Q: A tryptophan of the target lies against a valine in the CDR3 loop of a nanobody. What are these proteins?

A: The target is a nuclear transport factor 2 family protein from Bacillaceae. Every structure and outcome here is computed, with no measurement behind it.

Q: Here is the target: MDTIQEVLDQYYKSWNEGFKSKNGDDIRKYLSKSFIGFWGNSNLNHPEQYDYHYDINAVLQQYDENTEMTLEPLSITERNNGDEHIILGTKVSIINGSPAYAKCMFIWRREENNWKLLREFIEIEK

And here is the starting nanobody, our binder: QVQLQESGGGLVQPGGSLTLSCAASGYTKGIISEGWFRQAPGKENEGVAAIEVGDGTTTYADSVKGRFTISRDNAKDTVYLRMNSLKPEDTAIYYCASEARHPGVPSILDYWGQGTQVTVSS

Here is the predicted structure of the unmutated complex.
Amino acid sequence: MDTIQEVLDQYYKSWNEGFKSKNGDDIRKYLSKSFIGFWGNSNLNHPEQYDYHYDINAVLQQYDENTEMTLEPLSITERNNGDEHIILGTKVSIINGSPAYAKCMFIWRREENNWKLLREFIEIEK
Amino acid sequence: QVQLQESGGGLVQPGGSLTLSCAASGYTKGIISEGWFRQAPGKENEGVAAIEVGDGTTTYADSVKGRFTISRDNAKDTVYLRMNSLKPEDTAIYYCASEARHPGVPSILDYWGQGTQVTVSS
Repeated sequence: MDTIQEVLDQYYKSWNEGFKSKNGDDIRKYLSKSFIGFWGNSNLNHPEQYDYHYDINAVLQQYDENTEMTLEPLSITERNNGDEHIILGTKVSIINGSPAYAKCMFIWRREENNWKLLREFIEIEK
Repeated sequence: QVQLQESGGGLVQPGGSLTLSCAASGYTKGIISEGWFRQAPGKENEGVAAIEVGDGTTTYADSVKGRFTISRDNAKDTVYLRMNSLKPEDTAIYYCASEARHPGVPSILDYWGQGTQVTVSS
């Protein structure tokens, strides 16, 4: 079973390959069937919510093939007897040569010998 | 991809009125604000009006306050610019623009229409 750091590296590699192929199937493999994500900022009273079925292909088509995305972890905390990792960090994307940043929280859960992304909060500065 | 299509431009006499429309199509779920910009011959592009999708907050350039009204039909993903008391200096190509954010990616994307001509002359 890969470590959480190895899985994070693979997950962001799948996004970076997805920006080129416009195919999100390898990204979706990392999502729990119970996945819920939130997109927001401090000016939004009702952040946008999405689930396991969100249209990853449509998202990938919004960005050019040179788009890169990485995560800079601030902390990784175990809970639930080591079956979950809570990750705080800064998600960084390079779009048209310019960096963009968001403060993020993630929960990764062990499911049948695999780490799956269970929760995602992306908080974007307005 | 988001596509923006403006319509409603044309020739009008001073004091007249026009309503511009901008229909968004494609993956529009991530749009958080929309606005109108204009470029007169030989001039820089200027912001005219903007509206936030979430709370409906509007902003206007000083030169159009009290004459122009921006509104949005969220069900149709369409933004409108009602222009009253038109002056020759309002003559320009008017562009619709949108800001969007999308699930999973921490960035802002800008989308632009191709423009619609408004001409105010007698």

How are they numbered?

A: Sequentially along each chain, without an antibody scheme. Substitutions are always in the binder.

Q: The first round is Gly104Asp in CDR3, where the glycine backbone hydrogen-bonds to the target's Lys91. Does it weaken or strengthen predicted binding?

A: It weakens it greatly, and no reliable pose emerges. Although aspartate could pair with lysine, there may be no room for a side chain, or the loop may need glycine's flexibility.

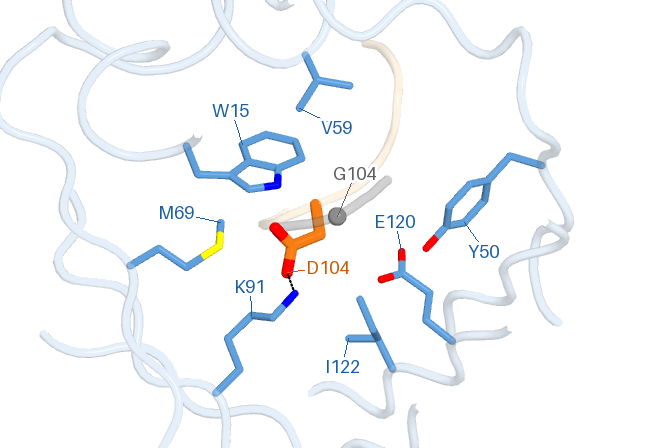
Gly104Asp near Tyr50, Lys91 and Glu120, with the old side chain gray, the new one orange and target residues blue. Here and below, any dashes link polar atoms that lie close in one sampled model; the description keeps to bonds found in a majority of the models.

Q: In CDR3, Arg101 rests on the target's Trp39 and Ile124, and Pro103 on Tyr50, Tyr54 and Val59. Do Arg101Met and Pro103Trp together improve the fit?

A: No, predicted binding is about unchanged. Methionine keeps arginine's partners, while tryptophan trades Val59 for Trp39, perhaps an even exchange. Neither is kept.

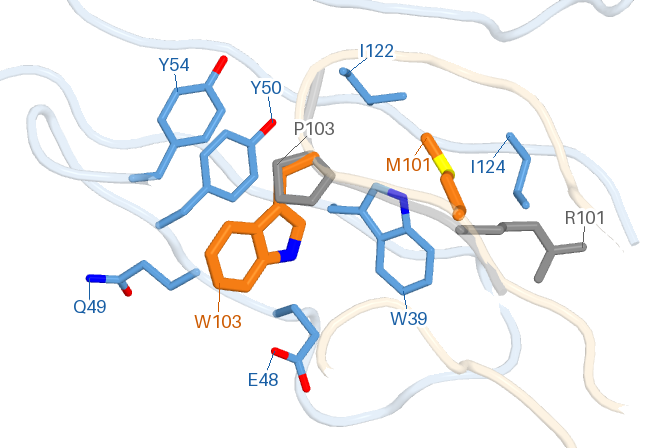
Arg101Met and Pro103Trp beside the target's Trp39, Tyr50, Tyr54 and Ile124.

Q: Pro106, also in CDR3, lies against the target's Lys91, Ser93 and Ala102. What does Pro106Thr do to affinity?

A: It leaves predicted affinity much as it was. Threonine retains Lys91 and Ala102 and hydrogen-bonds to Ser93, possibly offsetting the loss of proline's rigidity. Proline stays.

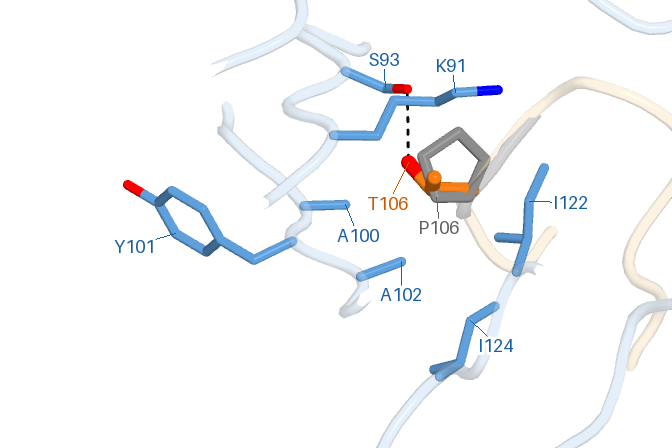
Pro106Thr with the target's Lys91, Ser93 and Ala102.

Q: Tyr27 in CDR1 touches the target's Ala58, and Tyr111 in CDR3 hydrogen-bonds to Gln62. Is Tyr27Ser with Tyr111Asn a gain, a loss or neutral?

A: A predicted loss, with no dependable pose. The shorter side chains may not reach the target's helix, but their effects cannot be separated.

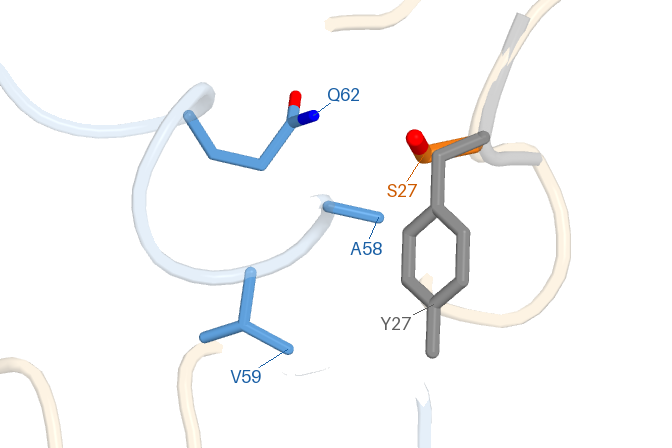
Tyr27Ser, laid onto the earlier pose, near the target's Ala58, Val59 and Gln62.

Q: In CDR3, Val105 nestles among the target's Trp15, Phe19 and Tyr63, and Ser107 hydrogen-bonds to Tyr63. With Val105Thr and Ser107Arg, is binding tighter?

A: No, it is predicted to be far weaker, and the pose is uncertain. A hydroxyl could be costly in that aromatic pocket, arginine could crowd the loop, or both.

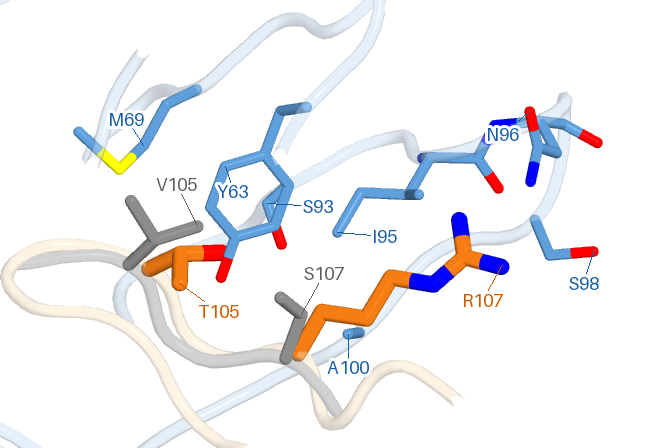
Val105Thr and Ser107Arg, laid onto the earlier pose, near the target's Tyr63, Met69 and Ile95.

Q: Leu109 in CDR3 leans on the target's Gln62 and Tyr63. Would Leu109Phe compromise the binder's hold?

A: Yes, severely in the prediction, which finds no convincing pose. A rigid ring probably fits poorly where leucine sits.

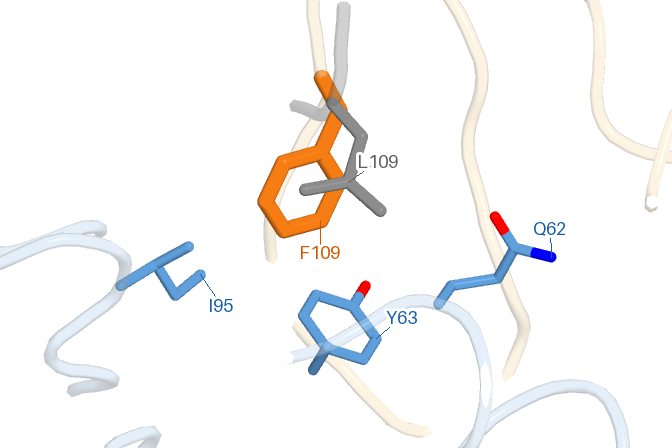
Leu109Phe beside the target's Gln62, Tyr63 and Ile95.

Q: Gly30 in CDR1 has no steady contact, while His102 in CDR3 meets the target's Val59, Gln62 and Tyr63. Do Gly30Phe and His102Thr weaken or strengthen binding?

A: They strengthen predicted binding, giving the best design so far. Phenylalanine covers Ala58, Val59 and Gln62. Threonine keeps histidine's partners and hydrogen-bonds to Tyr63 and, through its backbone, Trp39. The binder's Gly104 backbone also gains a bond to Tyr50. Added burial and hydrogen bonding may both help, so the credit belongs to the pair.

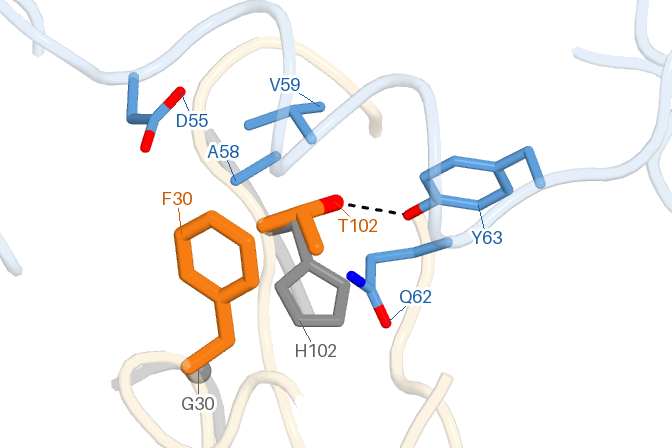
Gly30Phe and His102Thr with the target's Ala58, Val59, Gln62 and Tyr63.

Q: Ser107 now only grazes the target's Trp39, Tyr63, Ile95 and Ile124. Does Ser107Glu improve complementarity?

A: No, predicted binding worsens. Glutamate presses against Ile95, which probably puts a charge in tight, nonpolar surroundings.

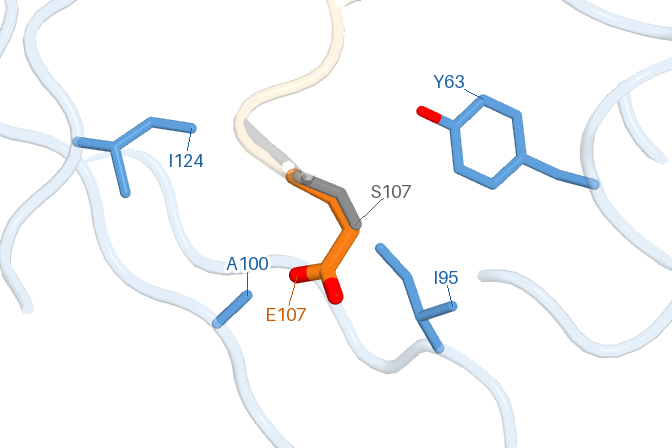
Ser107Glu near the target's Tyr63, Ile95, Ala100 and Ile124.

Q: Arg101 now contacts the target's Trp39 and Leu44 and forms a salt bridge with Glu48. Leu109 still meets Gln62 and Tyr63. What do Arg101Val and Leu109Ile do to affinity?

A: They reduce predicted affinity. Valine touches Trp39 and Glu48 without a salt bridge, isoleucine keeps leucine's partners, and the binder's Phe30 loses its packing on the helix. Either branched side chain might shift the loops.

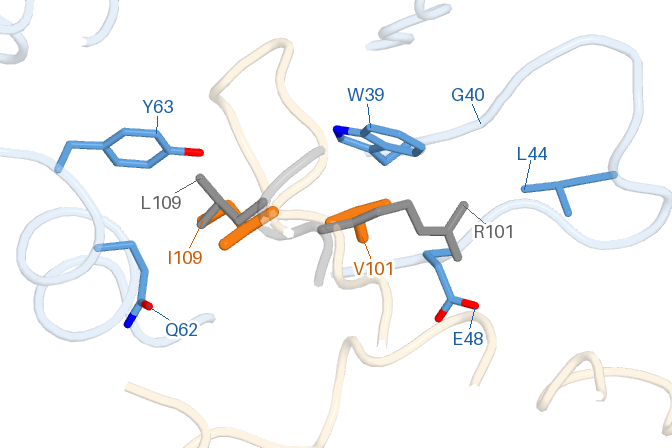
Arg101Val and Leu109Ile with the target's Trp39, Glu48, Gln62 and Tyr63.

Q: How would you label Arg101Phe alone, replacing that same arginine at the target's Trp39, Leu44 and Glu48?

A: Neutral in the prediction, so arginine stays. The ring lies on Trp39 and Glu48, and the binder's Ile32 reaches Leu44. Phe30 loses Gln62, and Thr102 its bond to Trp39. Packing can apparently stand in for the salt bridge.

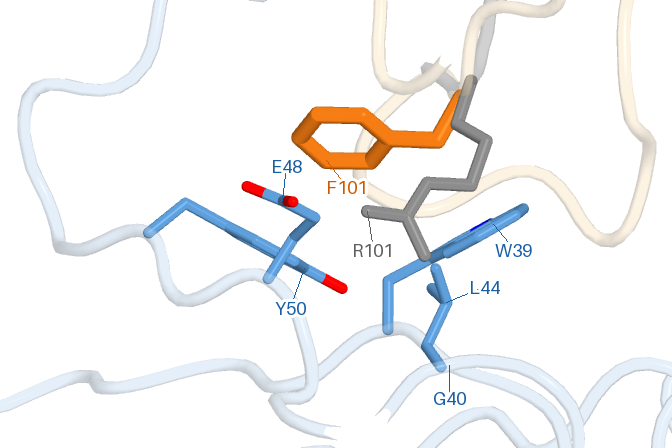
Arg101Phe beside the target's Trp39, Leu44 and Glu48.

Q: Tyr27 still touches the target's Ala58. Does Tyr27Met bind more tightly than the best design so far?

A: No, predicted binding is essentially unchanged, and tyrosine stays. Methionine reaches Ala58 and Gln62. The binder's Lys29 gains a salt bridge to Asp55, while Leu109 loses Gln62. An aromatic ring seems optional here.

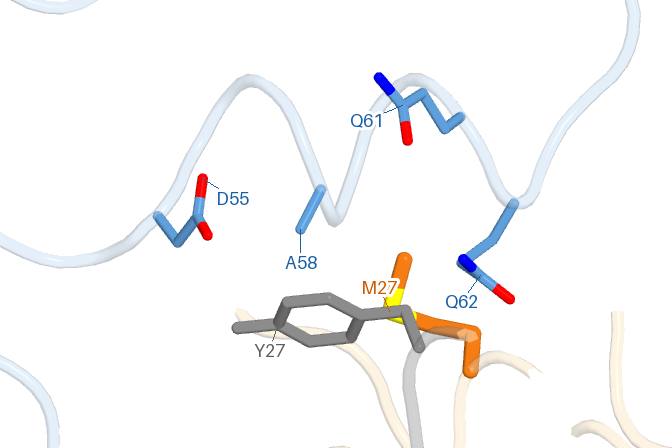
Tyr27Met near the target's Asp55, Ala58 and Gln62.

Q: Pro103 sits on the target's Tyr50, Tyr54 and Val59, and Tyr111 bonds to Gln62. Would Pro103Val with Tyr111His compromise the hold?

A: Yes, the predicted loss is large. Valine keeps the tyrosines but exchanges Val59 for Trp39 and Glu48, histidine makes no lasting contact, and the binder's Gly104 loses its bond to Tyr50. An altered loop shape or the missing Gln62 bond could be responsible.

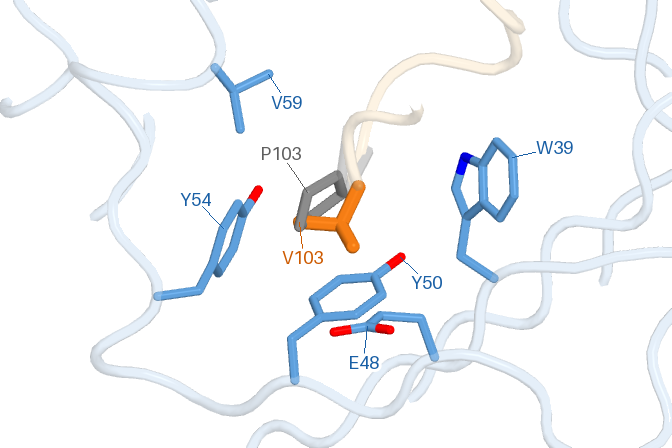
Pro103Val among the target's Trp39, Tyr50, Tyr54 and Val59.

Q: Ser107 still just brushes the target's Trp39, Tyr63, Ile95 and Ile124. Does Ser107Gly weaken or strengthen binding?

A: It strengthens predicted binding and is carried forward. Glycine only skims Ile95 and Ala100, but the binder's Pro106 swaps packing on Ser93 for a backbone hydrogen bond to it. Removing the side chain probably lets the loop settle against that strand.

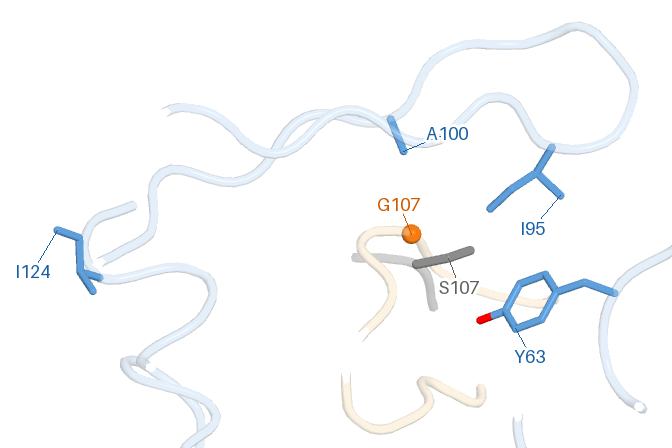
Ser107Gly near the target's Tyr63, Ile95 and Ala100.

Q: With Tyr27 on the target's Ala58 and Leu109 on Gln62 and Tyr63, do Tyr27Trp and Leu109Gln improve the fit?

A: No, predicted binding worsens. Tryptophan spreads over Ala58, Gln61 and Gln62, but glutamine scarcely reaches Gln62 and Tyr63. Losing leucine's nonpolar packing is a plausible cause, though tryptophan may contribute.

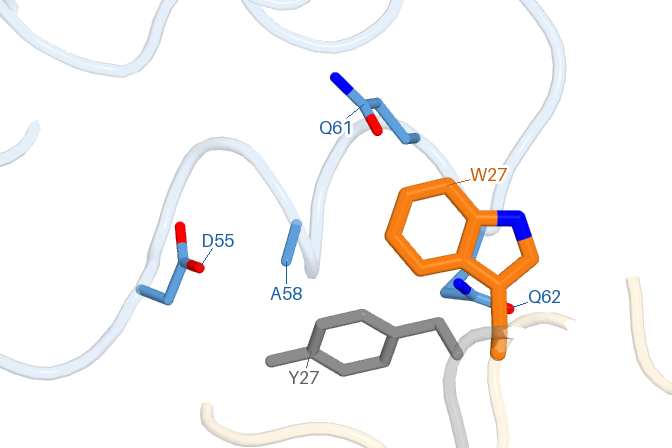
Tyr27Trp beside the target's Ala58, Gln61 and Gln62.

Q: Pro103 keeps the target's Tyr50, Tyr54 and Val59, and Val105 lies among Trp15, Phe19, Tyr63 and Met69. What do Pro103Leu and Val105Trp do to affinity?

A: They reduce it sharply in the prediction, leaving no trustworthy pose. Tryptophan may overfill valine's pocket, although leucine could also disturb the loop.

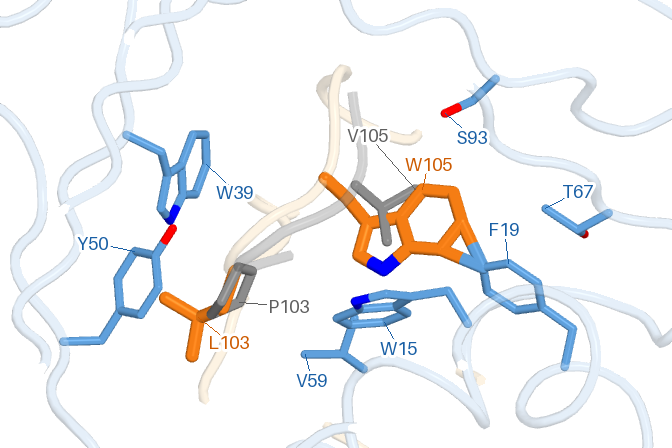
Pro103Leu and Val105Trp with the target's Trp15, Phe19, Tyr50 and Val59.

Q: Arg101 rests on the target's Trp39 and pairs with Glu48, while Gly107 skims Ile95 and Ala100. Is Arg101Met with Gly107Ser a gain, a loss or neutral?

A: A predicted loss. Methionine contacts Trp39, Gly40 and Ile124 without the salt bridge, and serine makes only glancing contacts. The binder's Gln1 bonds to the Gln61 backbone, but Pro106 loses its bond to Ser93 and returns to packing there. Serine is the likelier cause, since it reverses the earlier gain.

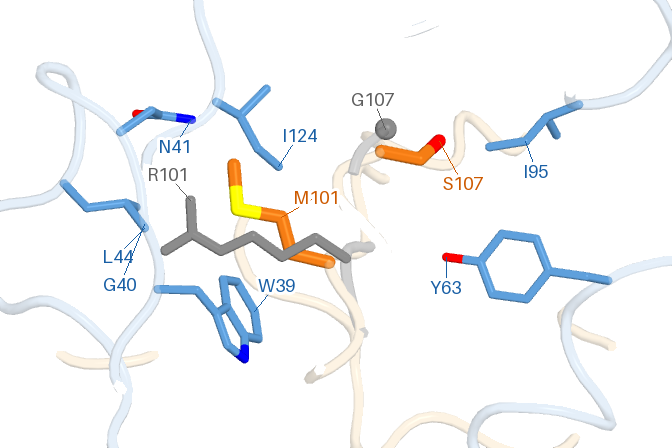
Arg101Met and Gly107Ser near the target's Trp39, Tyr63, Ile95 and Ile124.

Q: Which design is best overall?

A: The one carrying Gly30Phe, His102Thr and Ser107Gly. It is predicted to bind far better than the start, with moderate confidence in its interface.

Its sequence is: QVQLQESGGGLVQPGGSLTLSCAASGYTKFIISEGWFRQAPGKENEGVAAIEVGDGTTTYADSVKGRFTISRDNAKDTVYLRMNSLKPEDTAIYYCASEARTPGVPGILDYWGQGTQVTVSS

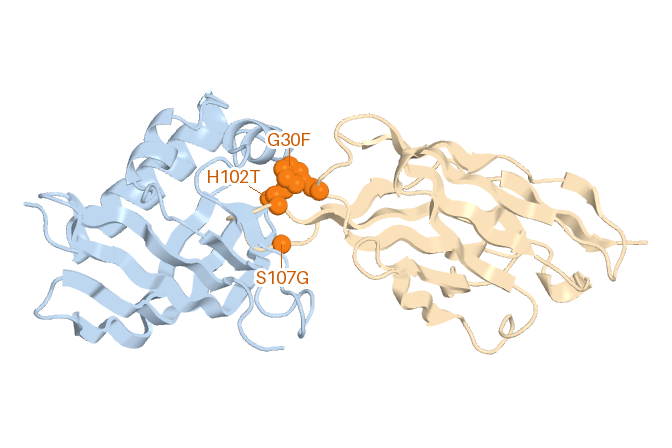
The final complex, with the target pale blue, the binder pale orange and the changed side chains as orange spheres.

Q: What does this target want from a binder?

A: The predictions favor a compact CDR3 tip. Pro103 lies on the target's Tyr50, Tyr54 and Val59, and the Gly104 backbone bonds to Tyr50 and Lys91. The small, nonpolar Val105 sits among Trp15, Phe19, Tyr63 and Met69. Pro106 bonds to Ser93 through its backbone, apparently helped by glycine at 107. Along the target's helix from Ala58 to Gln62 and the adjoining Tyr63, they favor Leu109 and the pairing of Phe30 with Thr102.

The binder has more latitude at 27, where methionine serves, at 106, which accepts threonine, and at 101, where a long or aromatic side chain can cover the target's Trp39. The predictions argue against acidic residues at 104 or 107 and phenylalanine at 109. Changing Val105 or Tyr111 also looks risky, though those substitutions only ever appear alongside another.